Interviewer: The target is a bacterial HTH hxlR-type domain-containing protein: MSASESDYGDATLCPVAHSTGLVGDRWSILIVRELLMGQSRFQDLQAQTGASSQMLAARLKRLEANGVVERRAYSQRPPRYEYQLTTKGRGLMPVILALRTWGEQWCKPVAGGPATQMFHRTCGTELELSGRCPACMVLVDWPDMRGQPSEAWAEERRRRAADFAEQRKA

The starting minibinder is: SSEIKKLVEKLLLKAAAIRQFLEKLKKKKSGNAAIASKLDEKIIEVIELENKLSDELDDIDEEEAEQQ

Folding the sequences together gives this model.
């Protein structure tokens, strides 16, 4: 057996190969989505991603080891833990937005408006799926966007949180 | 209420200490991949426990606030 087969990602110049080695799995991407949306607690991440607690802990440890997230004690004696994106992790926002655009255009089974509504921070106008502001007639870069769940997706998220809380009470 | 909270707080402190010990041990044993992998599995288990205990403390605090 050749060691080169196991080392492809480490020995390549390809940045996509390096990136997917860090965050190229479903759970890592969904965790980053939730952290970008402002979630920080383990149970909230679990409720919205559907990951088992073991899977979630393993993925969060890996994301921390790679500098994408940090595990922060927000209380002392004892430390209570939450997670947040690092600067490196927040740099994944355009990746999440690209996946959103692709998924809205090609993957969703039900027609309708986008699950996440994006707005131009400058003027407040809702952006087209492409990121174009129809009022300003420009393509808006992600730092100038503000997002929120649509009402339908916000209801789905509330239902997921409620179902998870019920399961925890046993 | 404060007895259960204190017990969970003590468990969280102990879990954090165990995780820190396992992380130090993994660093010392980094030359043995099989041992390092086993230690990683245990570290992940303890991180999972720490997170659940943190959430439990938050739930207790929220329940106490609702009763106020």
């Amino acid at each position: 057996m050749s060691a080169s087969e196991s080392d492809y990602g480490d020995a390549t110049l390809c940045p996509v190969a390096h990136s997917t080695g860090l965050v190229g799995d479903r759970w890592s991407i969904l965790i980053v989505r939730e952290l970008l949306m402002g979630q920080s607690r383990f149970q909230d991440l679990q409720a919205q991603t559907g990951a088992s607690s073991q899977m979630l802990a393993a993925r969060l440890k890996r994301l921390e080891a790679n500098g994408v997230v940090e595990r922060r004690a927000y209380s002392q004696r004892p430390p209570r833990y939450e997670y947040q994106l690092t600067t490196k992790g927040r740099g994944l926002m355009p990746v999440i937005l690209a996946l959103r655009t692709w998924g809205e255009q090609w993957c969703k089974p039900v027609a309708g408006g986008p699950a996440t509504q994006m707005f131009h921070r400058t003027c407040g106008t809702e952006l087209e799926l492409s990121g174009r502001c129809p009022a300003c007639m420009v393509l808006v870069d992600w730092p100038d966007m503000r997002g929120q769940p649509s009402e339908a997706w916000a209801e789905e998220r509330r239902r997921r949180a409620a179902d998870f809380a019920e399961q925890r009470k046993a | 209420s404060s007895e259960i909270k204190k017990l969970v707080e003590k468990l969280l402190l102990k879990a954090a200490a165990i995780r820190q010990f396992l992380e130090k041990l993994k660093k010392k044993k980094s030359g043995n991949a099989a041992i390092a992998s086993k230690l990683d599995e245990k570290i992940i288990e303890v991180i999972e426990l720490e997170n659940k205990l943190s959430d439990e403390l938050d739930d207790i605090d929220e329940e106490e606030a609702e009763q106020q």

Designer: Every structure and change in binding here is a prediction, not a measurement.

Interviewer: In the binder's second helix, E48 hydrogen-bonds to target S53 and rests against S53 and Q54. Does the replacement E48->G weaken the hold?

Designer: Yes, the predicted hold is weaker, so the starting design remains the baseline. Glycine only grazes the target, and binder K52 also loses its hydrogen bond to S53. Removing the side chain probably costs packing and may loosen the helix.

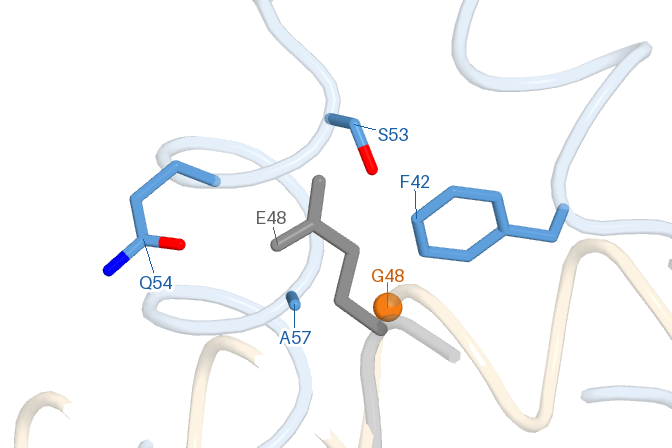
E48->G near target F42, S53, Q54 and A57, with the old side chain gray, the new residue orange and the target blue. Dashes in these pictures mark polar contacts in a single prediction; the discussion ignores those that don't recur across predictions.

Interviewer: Binder L12 touches target P78, I43 touches target K61, and E62 pairs with target R41. Are L12->M, I43->A and E62->R together favourable or unfavourable?

Designer: Neither; they look neutral in the prediction. Methionine reaches target P78, P79 and Y81, while alanine hardly meets K61 and arginine finds no lasting partner. Gains and losses may cancel.

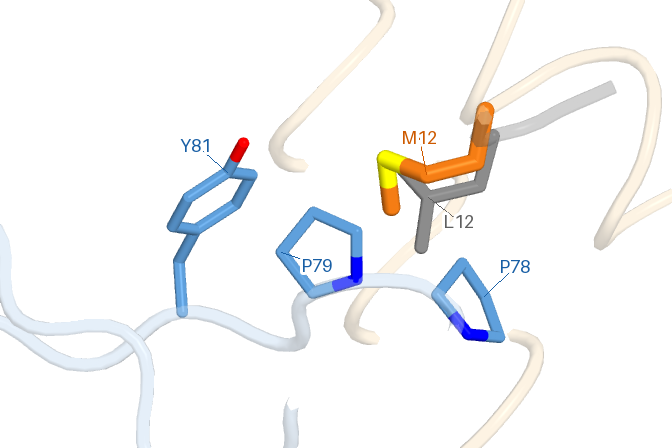
L12->M beside target P78, P79 and Y81.

Interviewer: E45, in the second helix, has no stable target contact. How would a binder carrying E45->K fare?

Designer: Likely better, and it becomes the baseline. Lysine makes no stable contact either, and binder E56 loses its salt bridge to target R168, so the contacts don't explain the gain.

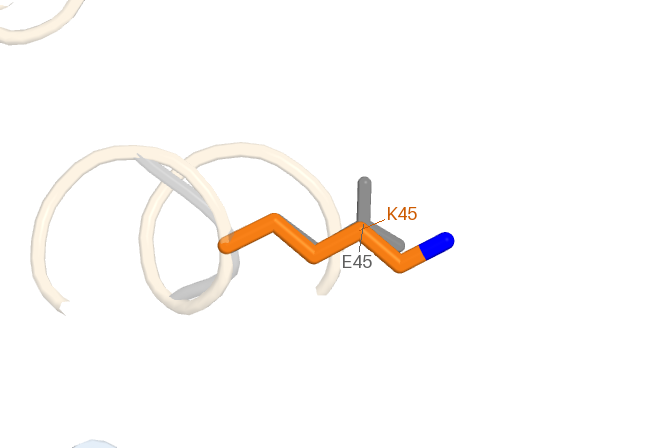
E45->K, with no target residue close enough to draw.

Interviewer: Binder D40 forms a salt bridge with target K61. Does D40->N loosen the grip?

Designer: No, the modelled grip is about the same. Asparagine hydrogen-bonds to K61, so a neutral polar partner seems sufficient. The baseline stays.

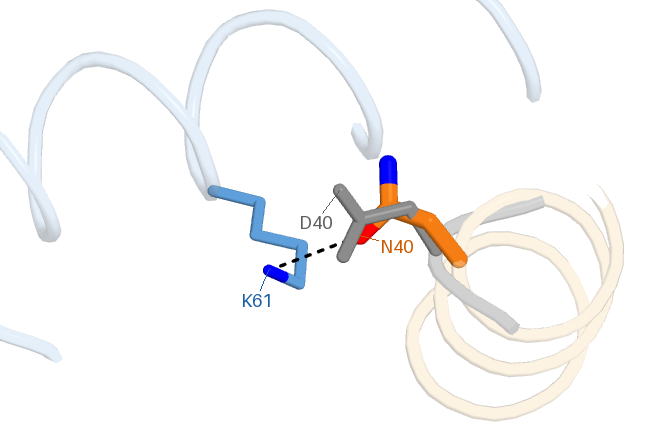
D40->N beside target K61.

Interviewer: Binder E50 contacts target R71 and Y81, L57 lies against target R80, and D59 bonds to target Q43 and R168. Do E50->P, L57->E and D59->E help or hurt?

Designer: They hurt predicted binding badly, and no reliable bound arrangement emerges. I suspect proline, which disrupts helical hydrogen bonding and cannot pair with R71, but this design doesn't isolate it.

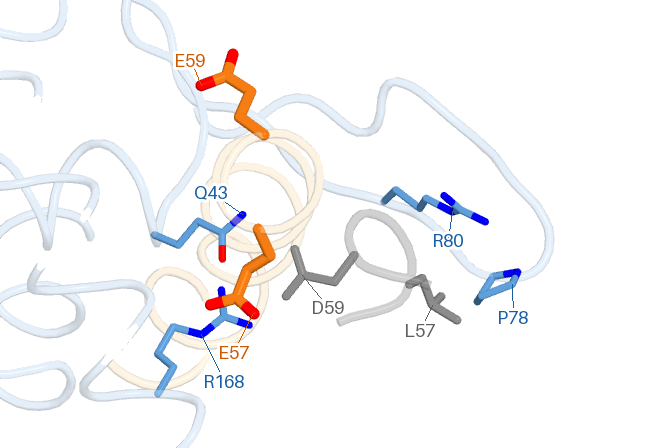
L57->E and D59->E laid onto the earlier pose, with target Q43, P78, R80 and R168.

Interviewer: E9, in the first helix, leans on target P78. How would E9->V compare with the baseline?

Designer: Likely on par. Valine also leans on P78, suggesting that this contact needs no charge.

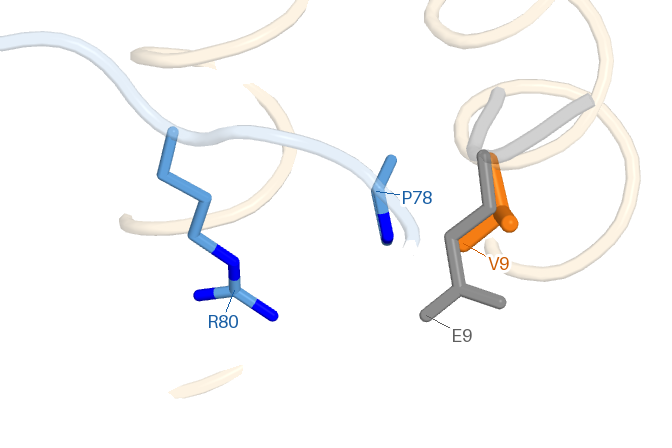
E9->V near target P78 and R80.

Interviewer: Binder L12 touches target P78, K26 sits near the like-charged target K61, and E48 engages target S53 and Q54. Do L12->A, K26->R and E48->V reduce binding?

Designer: No, predicted binding holds steady. Alanine still reaches P78, arginine has no lasting contact, and valine rests on S53. The hydrogen bonds from position 48 appear dispensable in this combination, perhaps because some packing remains.

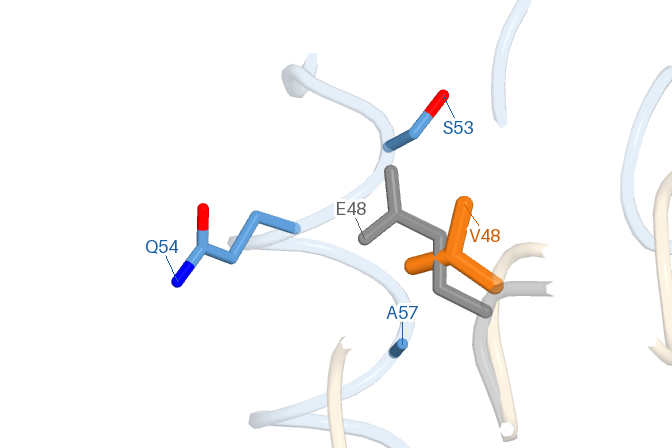
E48->V near target S53, Q54 and A57.

Interviewer: Binder L57 lies against target R80. Is L57->W favourable or unfavourable?

Designer: Neither, as computed. The larger ring covers target P78 as well as R80, but binder D61 loses its salt bridge to R80, possibly offsetting the added packing.

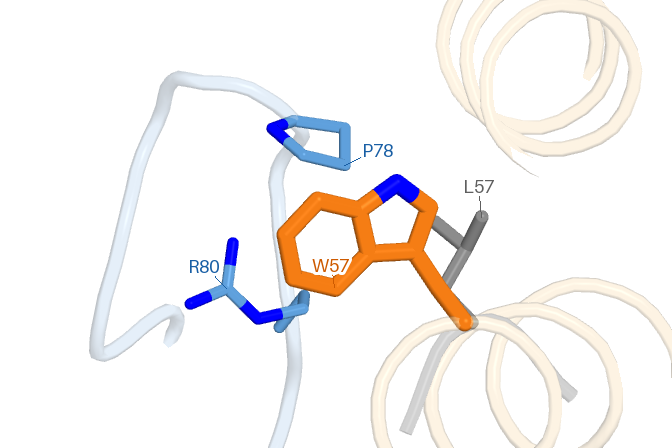
L57->W beside target P78 and R80.

Interviewer: Binder D59 hydrogen-bonds to target Q43 and pairs with target R168. How would D59->E fare alone?

Designer: Likely level with the baseline. Glutamate loses the Q43 bond but keeps the salt bridge, so either acid seems to serve.

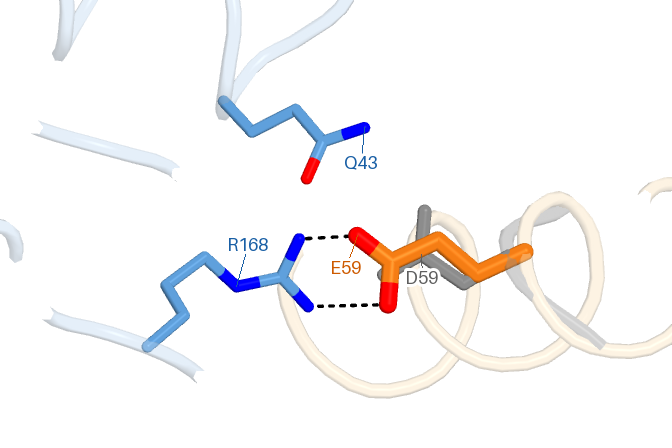
D59->E near target Q43 and R168.

Interviewer: Binder K26 is near target K61, E48 engages target S53 and Q54, and D61 pairs with target R80. Do K26->W, E48->L and D61->Y weaken the hold?

Designer: Yes, the predicted hold is far weaker. Tryptophan finds no stable partner, leucine meets target F42 and S53, and tyrosine lies against R80. Trading polar bonds for greasy bulk may suit this charged surface poorly, though no single replacement can be blamed.

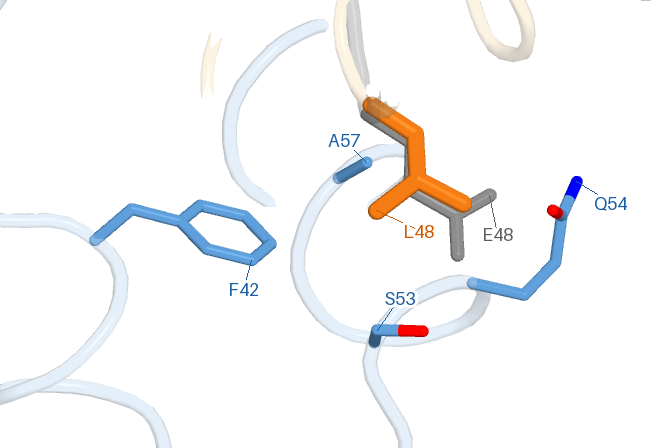
E48->L near target F42, S53, Q54 and A57.

Interviewer: Binder L13 touches target P78, and D55 contacts target Q43. Binder N51 rests on target F42 and Y83, hydrogen-bonding to R71 and Y83. Are L13->Y, N51->I and D55->W helpful or harmful?

Designer: They look neutral in the prediction. Tyrosine spans target R77 and P78, and tryptophan reaches Q43, F164 and R168. Isoleucine keeps only the F42 contact, so broader packing may compensate for lost hydrogen bonds.

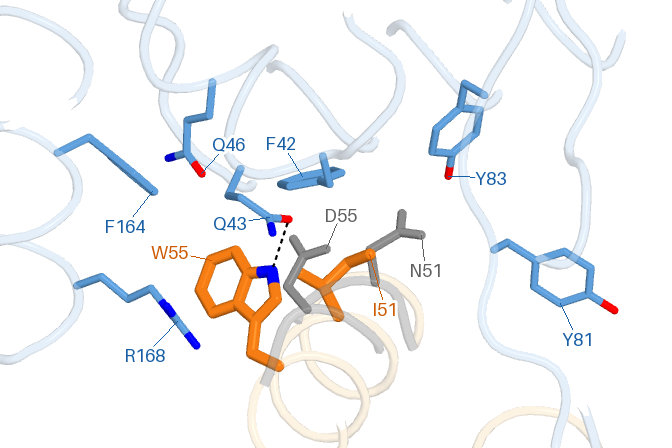
D55->W and N51->I with target F42, Q43, Y83, F164 and R168.

Interviewer: Binder K26 is near target K61, D40 pairs with that lysine, and N51 contacts target F42, R71 and Y83. How would K26->E, D40->N and N51->H fare together?

Designer: Likely better, and they join E45->K in the new baseline. E26 turns a repulsion into a salt bridge with K61, while N40 hydrogen-bonds to it. Histidine nestles against F42 and Y83, keeping the Y83 hydrogen bond, and binder R19 gains a salt bridge to target E64. Since D40->N was neutral alone, the charge reversal or the histidine ring may be responsible, but neither is isolated.

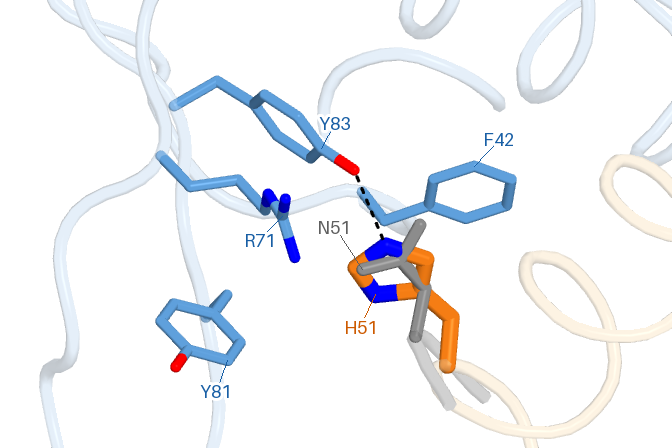
N51->H among target F42, R71, Y81 and Y83.

Interviewer: Binder S54 sits against target R80. Does S54->D reduce binding?

Designer: Yes, predicted binding falls, even though aspartate forms salt bridges with target R41 and R80. Binder D58 loses its hydrogen bond and packing with target Y74, so the added acid may disturb a neighbour that already serves those arginines.

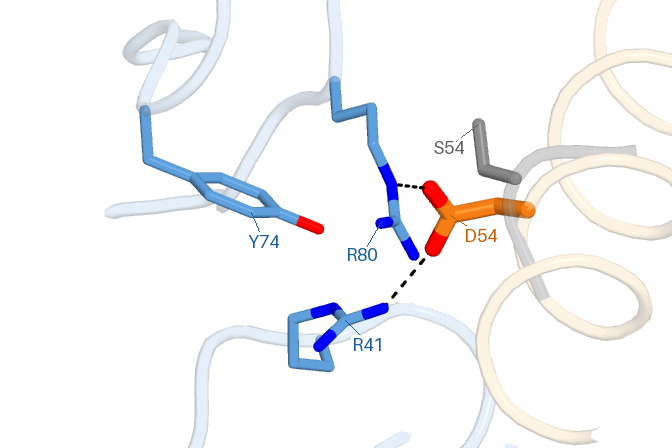
S54->D near target R41, Y74 and R80.

Interviewer: E23, in the first helix, just brushes target R71. Is E23->K favourable or unfavourable?

Designer: Neither, by prediction. Lysine makes no lasting contact, and binder R19 loses its contacts with target E64 and R71, suggesting these matter little.

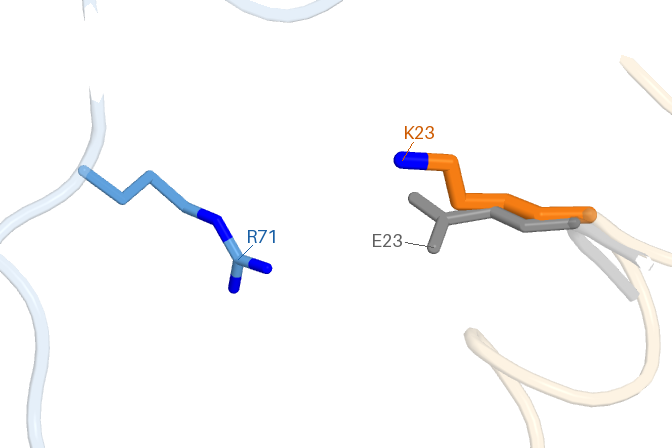
E23->K near target R71.

Interviewer: Binder I44 rests on target Q54 and A58. How would I44->V compare?

Designer: Likely about equal. Valine keeps those contacts and adds target A57, so a smaller branched side chain apparently covers this patch adequately.

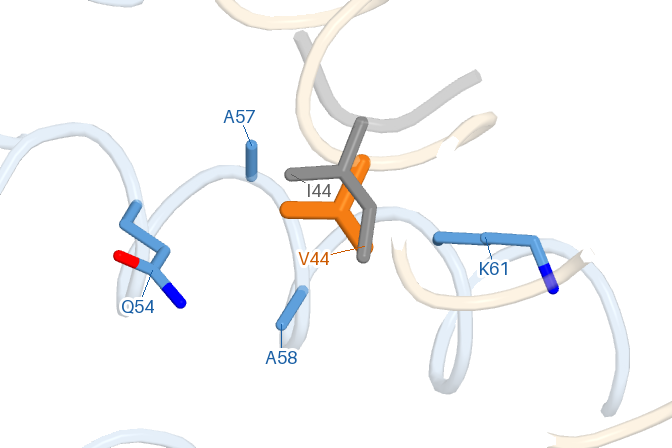
I44->V near target Q54, A57, A58 and K61.

Interviewer: Back at binder E9, which leans on target P78, does E9->G loosen the grip?

Designer: No, the modelled grip is much the same, although glycine scarcely reaches P78. Together with the valine result, this suggests the side chain contributes little.

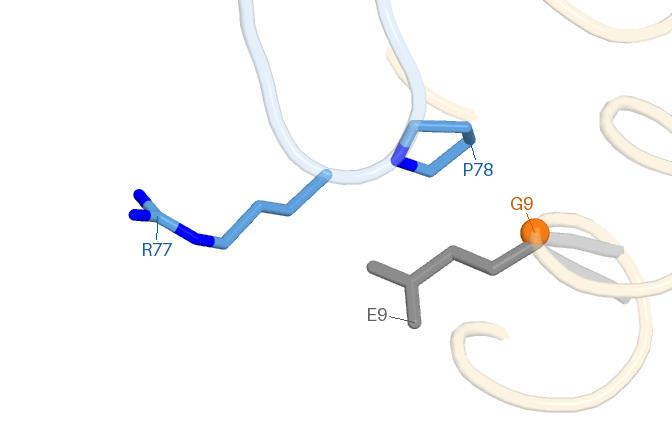
E9->G near target R77 and P78.

Interviewer: Binder E23 brushes target R71, E48 engages target S53 and Q54, and D61 pairs with target R80. Do E23->H, E48->D and D61->N help or hurt?

Designer: They hurt predicted binding. The shorter aspartate keeps S53 but misses Q54, and neither histidine nor asparagine finds a stable partner. The losses may add up, since other designs tolerate giving up the Q54 contact or the R80 salt bridge.

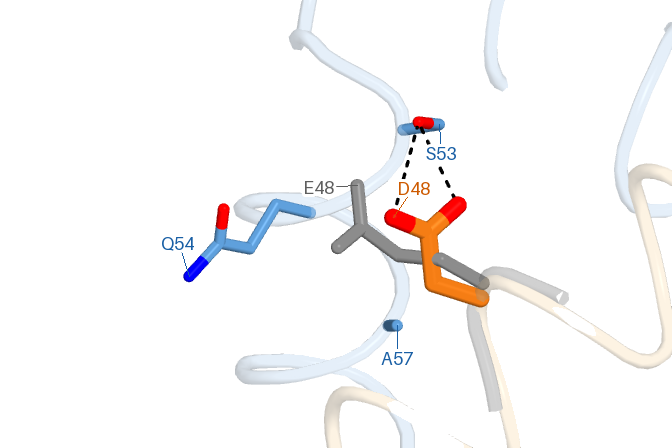
E48->D near target S53, Q54 and A57.

Interviewer: Which design is best overall?

Designer: The baseline carrying K26->E, D40->N, E45->K and N51->H. It is predicted to bind far better than the start, with a confidently modelled interface: SSEIKKLVEKLLLKAAAIRQFLEKLEKKKSGNAAIASKLNEKIIKVIELEHKLSDELDDIDEEEAEQQ

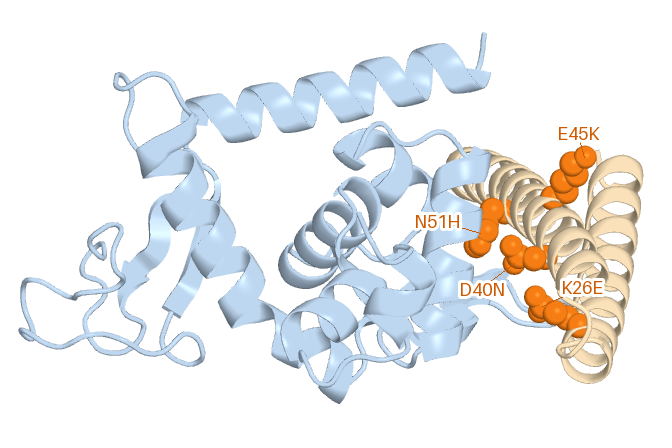
The final complex, with the target pale blue, the binder pale orange and the side chains that differ from the start as orange spheres.

Interviewer: What does this target want from a binder?

Designer: The predictions favor an intact second helix carrying most of the interface. Nonpolar side chains at binder 43, 44 and 47 cover target Q54, A57, A58 and K61. Glutamate at 48 reaches target S53 and Q54, and a polar ring at 51 fits against target F42 and Y83.

They also favor acids placed to meet the target's positive charges: binder E26 at K61, supported by polar N40, then D58 at R41 and R80, D59 at R168 and D61 at R80. Lysine is preferred to glutamate at binder 45, for unclear reasons. The first helix's contacts with target P78 tolerate varied sizes.

Avoid glycine at binder 48 and aspartate at 54. On the weaker evidence of combined replacements, also avoid proline within the second helix and changing 48 and 61 together. Extra contacts alone do not reliably improve predicted binding.